The target is a YdhG-like domain-containing protein from Alphaproteobacteria. Its site spans strands and adjoining loops, where a tryptophan lies among basic and acidic side chains.

Target sequence: MTGVAAYIAAQPSETRARLSQLRALIHEVAQGDPRIGPLSESLKWGQPSFAAATGTPLRLEARDGGGIALLTHCQTSVISEMREALGTNVRFEGNRAMLLDASAPVPQDALRLMIHRALTYRL

Starting minibinder, 66 residues: SRRERLRALEREYDQAEFDFDQRMARKEERLRRNPSEANAAEIAALTRKYLAIRRKYQAQLRRLRQ

In silico complex, binder last:
Amino acid sequence: MTGVAAYIAAQPSETRARLSQLRALIHEVAQGDPRIGPLSESLKWGQPSFAAATGTPLRLEARDGGGIALLTHCQTSVISEMREALGTNVRFEGNRAMLLDASAPVPQDALRLMIHRALTYRL
Amino acid sequence: SRRERLRALEREYDQAEFDFDQRMARKEERLRRNPSEANAAEIAALTRKYLAIRRKYQAQLRRLRQ
């Protein structure tokens, strides 16, 4: 079992399902744009990390209470761009995180936008 | 204001994460160039420090958001 799979398996049931959905979405976005190329999975700080040579890494973090954070490097413009594009419909934390509330519907369009921007950040 | 304190805390947390990323990158490079149990243990120890700091910041952020 990979380190990413082990991290997800260790979470409560609902969080596992949501993390699995996000993991699949990251791969789907990468596969949908041929410029991105191979996506690598690893653990960063013990958390799932997803990287392509064309971009800046994404990280997934389970939060207390069942929420999830989709993280990027704080010195990129990814989060500031997402704030500008998505406004107050999505919650953010600092210059690193898009926050997904527990039990809220997964905001697929917002997630796809952030994922694609991060994975193409260096193009 | 609470909004100002929240933003300040978020910036501090971002900076702490960046500082830990820099420290980890150096330790990972050292392990790659010179594999050893000691160098691997330093990475594990830094990871534990990171998790403690993250827990502290997340608790503070929760209190400000209430």

Two binder helices cover the site. Both contact target W45, while helix 1 also meets target K44, R59, H73 to Q75 and E93 to R96, and helix 2 reaches target R59, E61, R63, D64 and E93. All structures and binding effects described here are computed, not measured. Each candidate is made from the best design so far, called the reference, and compared with it. Substitutions always refer to the binder.

## Candidate 1: L46->Y/R65->E

L46->Y/R65->E, both in helix 2, is strongly disfavored by the calculation. Tyrosine rests against target W45 as leucine did, but E65 loses the salt bridge that arginine made with target E93. Repulsion between the glutamates is a plausible cause, although the two substitutions cannot be judged separately.

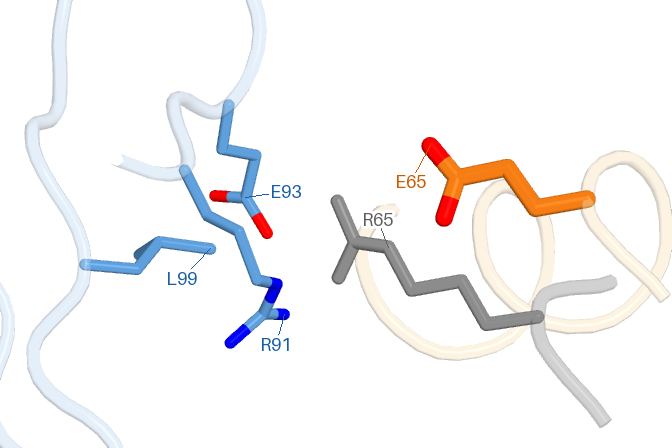
R65->E near target R91, E93 and L99, with the old side chain in gray, the new one in orange and target residues in blue. Here and below, any dashes link polar atoms that lie close in one sampled model; only those that persist from model to model count as bonds in the text.

## Candidate 2: M24->V

The calculation strongly disfavors M24->V in helix 1. Methionine lies against target W45, and with valine the binder cannot be placed reliably. A short, beta-branched side chain may fail to reach the indole ring, and it also suits a helix less well.

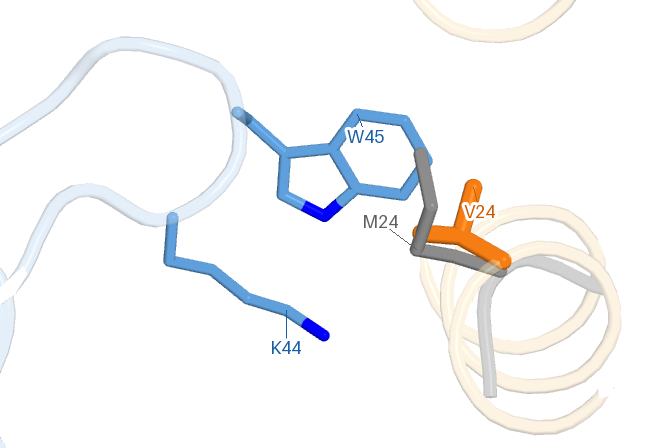
M24->V beside target K44 and W45, with the variant overlaid on the reference pose.

## Candidate 3: Y50->F

Y50->F in helix 2 is favored and becomes the reference. Removing the hydroxyl ends a hydrogen bond to target R59 but preserves ring packing with target W45. Binder R54 gains hydrogen bonds to target Q47 and the W45 backbone, and binder F18 reaches target C74, while binder D21 loses its salt bridge to target K44. A purely nonpolar ring may let the neighboring side chains settle better.

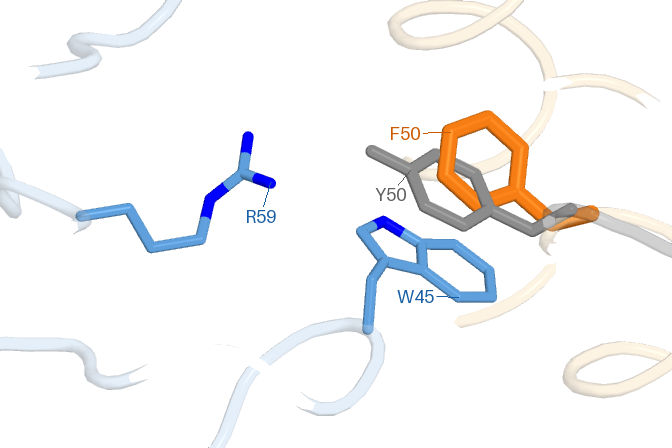
Y50->F with target W45 and R59.

## Candidate 4: E17->V

E17->V in helix 1 is about neutral in the calculation and is not retained. Valine still touches target R96 but gives up glutamate's salt bridges to target R59 and R96. Binder D21 now pairs with that R59, and binder Y13 hydrogen-bonds to that R96, so neighbors appear to compensate for the missing charge.

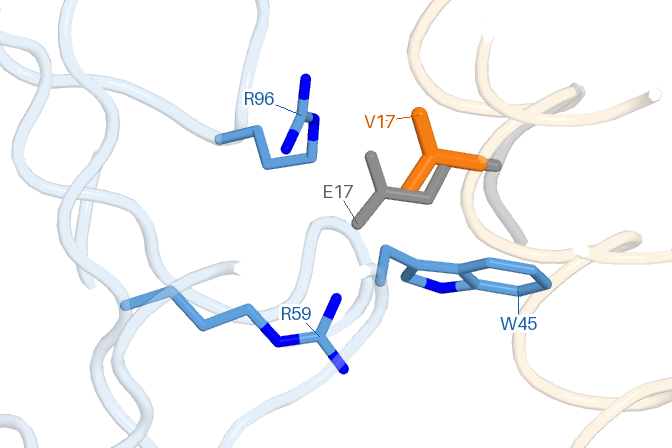
E17->V among target W45, R59 and R96.

## Candidate 5: D14->N

D14->N in helix 1 is heavily disfavored. Aspartate nestles against target C74 and G94, hydrogen-bonds to the backbone of target N95 and forms a salt bridge with target R96. Asparagine is nearly the same size, yet yields no dependable model of the complex, which suggests that the carboxylate itself matters.

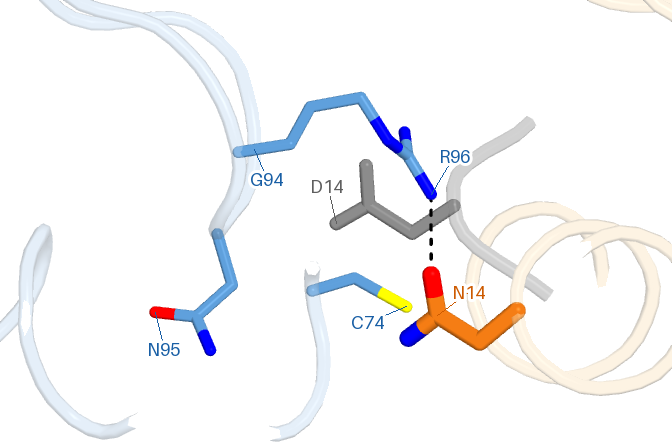
D14->N with target C74, G94, N95 and R96.

## Candidate 6: Q58->N

Shortening a helix 2 amide through Q58->N is strongly disfavored. Glutamine hydrogen-bonds to target E61 and lies along target R63. Asparagine keeps no persistent contact, and the binder adopts a different pose, possibly because the side chain no longer spans the gap.

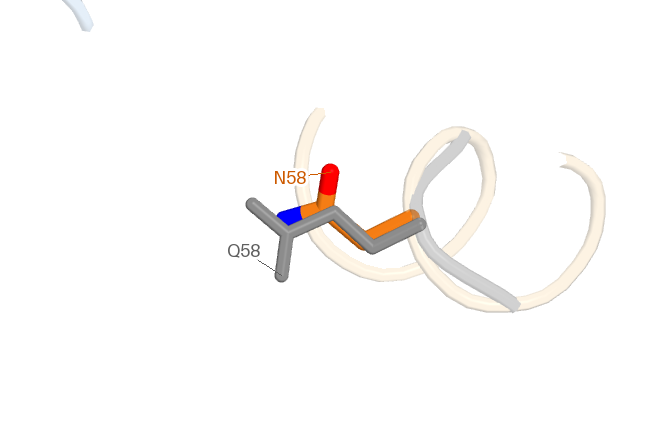
Q58->N, with the reference binder overlaid on the new pose.

## Candidate 7: Q58->M/R65->K

The helix 2 pair Q58->M/R65->K is disfavored by a wide margin. Methionine stays against target R63 but loses the hydrogen bond to target E61. Lysine loses the salt bridge to target E93 while remaining near the positive charge of target R91. Either loss could contribute, and conserving a charge evidently need not conserve its pairing.

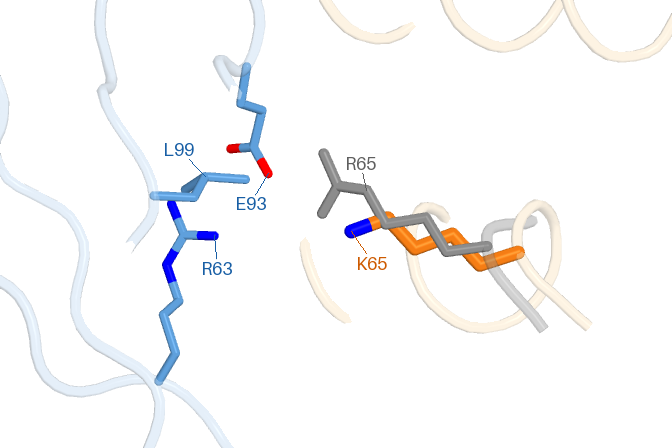
R65->K with target R63, E93 and L99.

## Candidate 8: E10->D

The calculation heavily disfavors E10->D in helix 1. Glutamate lies over target E93 and G94 and hydrogen-bonds to the G94 backbone. The shorter aspartate turns instead to target C74 and the N95 backbone, while binder D14 loses its own bond to that backbone. The new acid seems to compete with its neighbor for a partner.

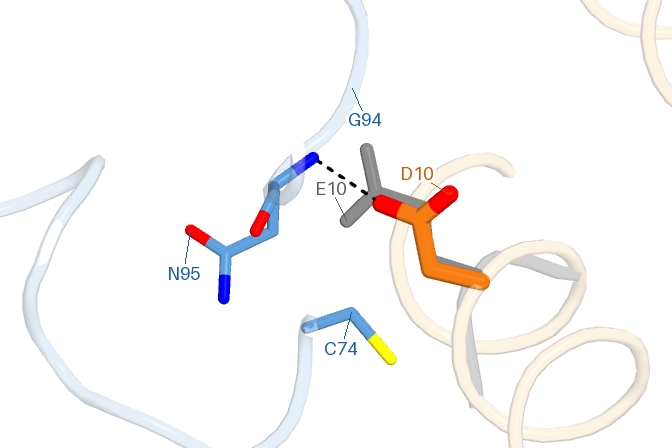
E10->D near target C74, G94 and N95, with the reference binder overlaid on the new pose.

## Candidate 9: Y13->S/E17->G

Y13->S/E17->G is strongly disfavored. Both original helix 1 side chains lean on target R96, and the glutamate pairs with target R59 and R96. Without them, no reliable pose emerges. Lost cover for the arginines and glycine's tendency to loosen a helix are both possible explanations.

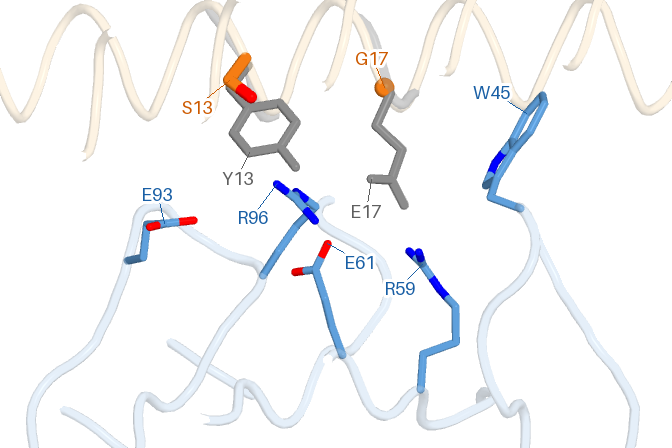
Y13->S/E17->G near target W45, R59 and R96, with the variant overlaid on the reference pose.

## Candidate 10: E10->M/E17->A

Replacing helix 1 acids through E10->M/E17->A is also heavily disfavored. Both positions keep their packing, but methionine loses the hydrogen bond to the target G94 backbone, and alanine the salt bridges to target R59 and R96. Binder D14 loses its bridge to that R96 too. New pairings of binder D21 with target R59 and binder E28 with target K44 apparently do not make up the difference.

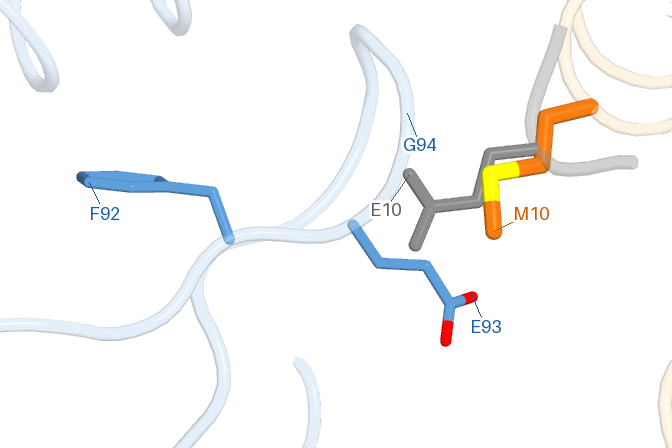
E10->M beside target F92, E93 and G94.

## Candidate 11: L51->F/L61->A

The calculation strongly disfavors L51->F/L61->A in helix 2. The leucines only graze target W45 and E93, respectively, yet the variant has no trustworthy placement. These contacts do not explain the result; disturbed packing within the binder is one possibility.

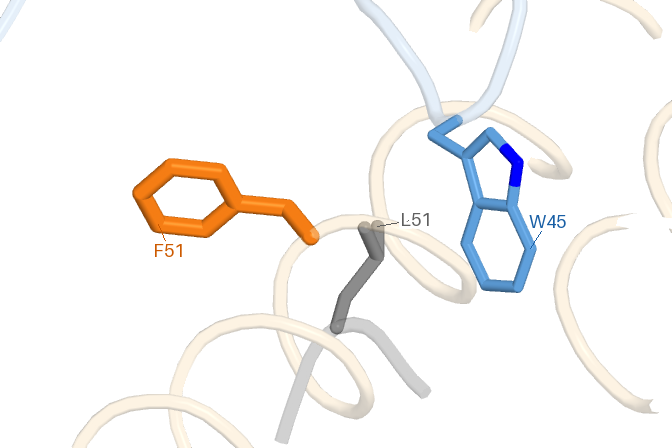
L51->F near target W45.

## Candidate 12: E17->Q/Q58->W

E17->Q/Q58->W, with a substitution in each helix, is heavily disfavored. It neutralizes the acid facing target R59 and R96 and puts a large ring where glutamine met target E61 and R63, leaving the pose uncertain. Because valine is tolerated at binder position 17, tryptophan's bulk is the likelier suspect, though it is not tested alone.

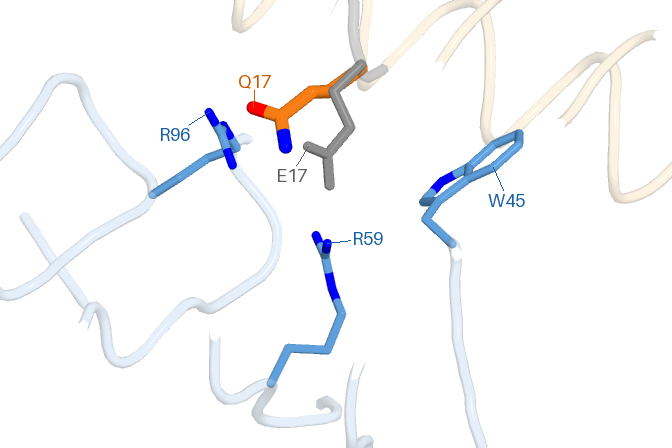
E17->Q near target W45, R59 and R96, with the variant overlaid on the reference pose.

## Candidate 13: D21->Q

D21->Q in helix 1 is disfavored, though less severely. Aspartate hydrogen-bonds to target W45, whereas glutamine lies against that ring and bonds to target H73. Binder F50 loses its contact with the tryptophan, and binder R54 its hydrogen bond to target Q47. The longer side chain may disturb the fit around the indole.

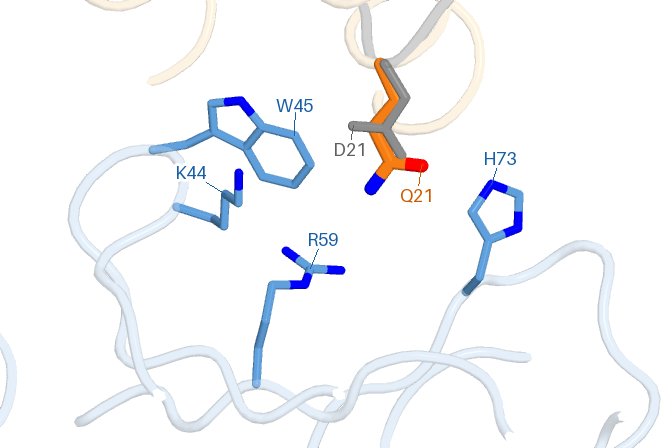
D21->Q among target K44, W45, R59 and H73.

## Candidate 14: T47->F/Q58->E

The calculation disfavors T47->F/Q58->E in helix 2 by a large margin. Threonine touches target W45 and glutamine bonds to target E61, but the variant finds no dependable binding position. Phenylalanine may crowd the tryptophan, while glutamate would replace a hydrogen-bond donor with a charge that repels the target's acid.

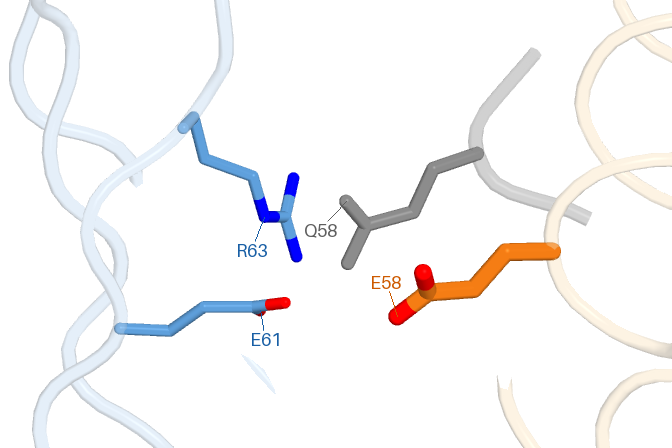
Q58->E with target E61 and R63.

## Candidate 15: E10->M/R65->K

E10->M/R65->K, spanning both helices, is strongly disfavored. Lysine keeps the salt bridge to target E93 here, although arginine's packing is lost. Methionine merely brushes target E93 and G94, without the backbone hydrogen bond, and binder D14 loses its bond to the target N95 backbone. A looser hold on this loop may be responsible, but neither substitution is isolated.

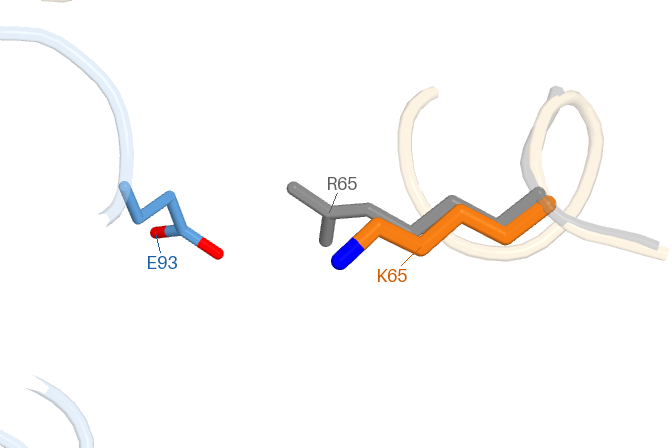
R65->K beside target E93, with the reference binder overlaid on the new pose.

## Candidate 16: F18->I/F20->G

Removing helix 1 rings through F18->I/F20->G is heavily disfavored. Binder F18 covers target H73, C74 and Q75, and binder F20 sits against target W45. Their replacements make only glancing contact, and the pose shifts. One or both rings probably help to seat the helix, which glycine may also destabilize.

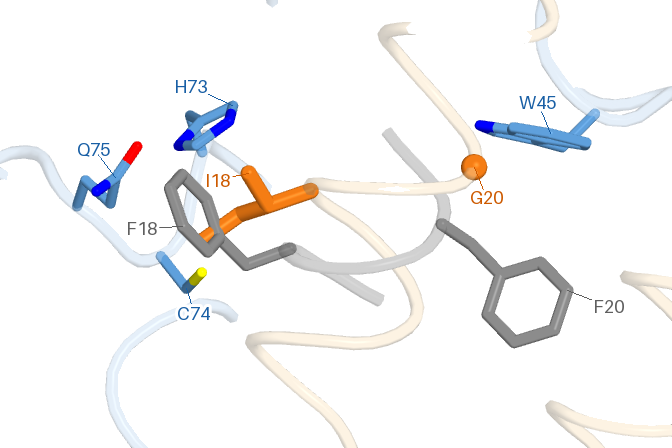
F18->I/F20->G with target W45, H73, C74 and Q75.

## Candidate 17: T47->I

The calculation strongly disfavors T47->I in helix 2. Threonine fits against target W45, and with isoleucine the complex cannot be modelled with confidence. Together with the phenylalanine in candidate 14, this hints at limited room or a role for the hydroxyl; the contacts do not decide between them.

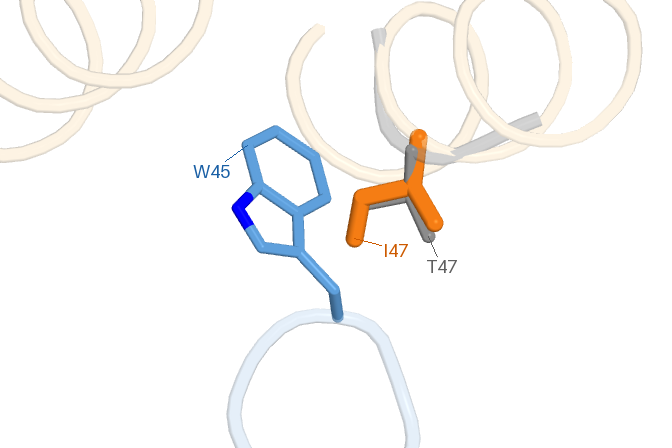
T47->I beside target W45, with the variant overlaid on the reference pose.

## Candidate 18: M24->Y/Q58->H

M24->Y/Q58->H is favored by the calculation and joins F50 in the new reference. On helix 1, tyrosine maintains the packing with target W45, and nearby binder E28 gains contact with that ring. Binder D21 and E28 both gain salt bridges to target K44.

On helix 2, histidine stays against target R63 without bonding to target E61, so that bond is dispensable in this setting. So are the bonds from binder R54 to target Q47 and the W45 backbone, which also disappear. Closer engagement of target K44 and W45 may explain the gain, but neither substitution can be credited alone.

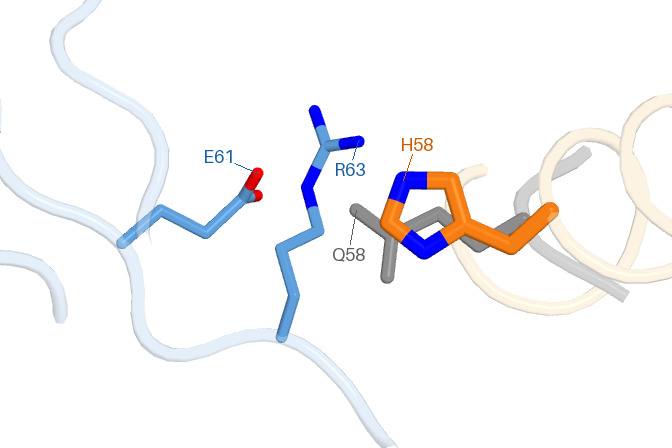
Q58->H with target E61 and R63.

## Candidate 19: R23->Q

R23->Q in helix 1 is strongly disfavored. Neither side chain makes lasting contact with the target, so direct interactions offer no explanation. Binder D21 trades its hydrogen bond to target W45 for simple packing, binder E28 leaves that ring, and binder F18 leaves target C74. The arginine may support the helix or its charge balance.

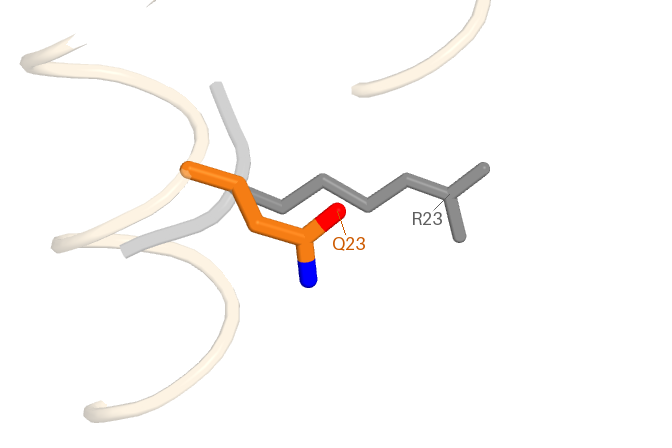
A close view of R23->Q.

## What the target asks of a binder

The best design overall is candidate 18, which carries M24->Y/Y50->F/Q58->H. The calculation favors it over the starting design and predicts its interface with confidence.

Final sequence: SRRERLRALEREYDQAEFDFDQRYARKEERLRRNPSEANAAEIAALTRKFLAIRRKYHAQLRRLRQ

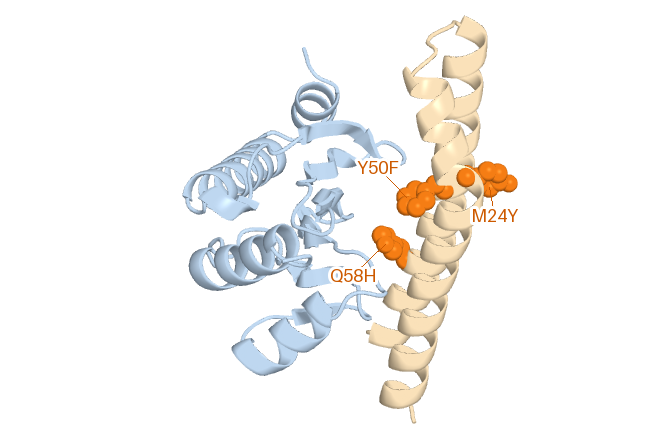
The final complex, with the target in pale blue, the binder in pale orange and the side chains of M24->Y/Y50->F/Q58->H as orange spheres.

The predictions favor a largely nonpolar enclosure for target W45, built from binder F20, Y24, L46, T47 and F50, with binder D21 supplying a hydrogen bond. Within it, they prefer phenylalanine to tyrosine at position 50, a long or aromatic side chain at 24, and the small threonine at 47.

Along helix 1, they favor acids of the right length: binder E10 for the target G94 backbone, binder D14 for the target N95 backbone and R96, and binder D21 and E28 for target K44. The rings of binder Y13 and F18 cover target R96 and the H73 to Q75 loop, respectively. Binder E17 can give way to valine with little predicted change.

Along helix 2, the favored design pairs binder R54 with target E61 and binder R65 with target E93. Binder position 58 meets target R63 with glutamine or, alongside binder Y24, histidine.

The predictions argue against neutralizing binder D14, shortening binder E10 or Q58, enlarging binder T47 and stripping the aromatic rings from helix 1. They also caution against treating residues outside the contact surface, such as binder R23, as free to change.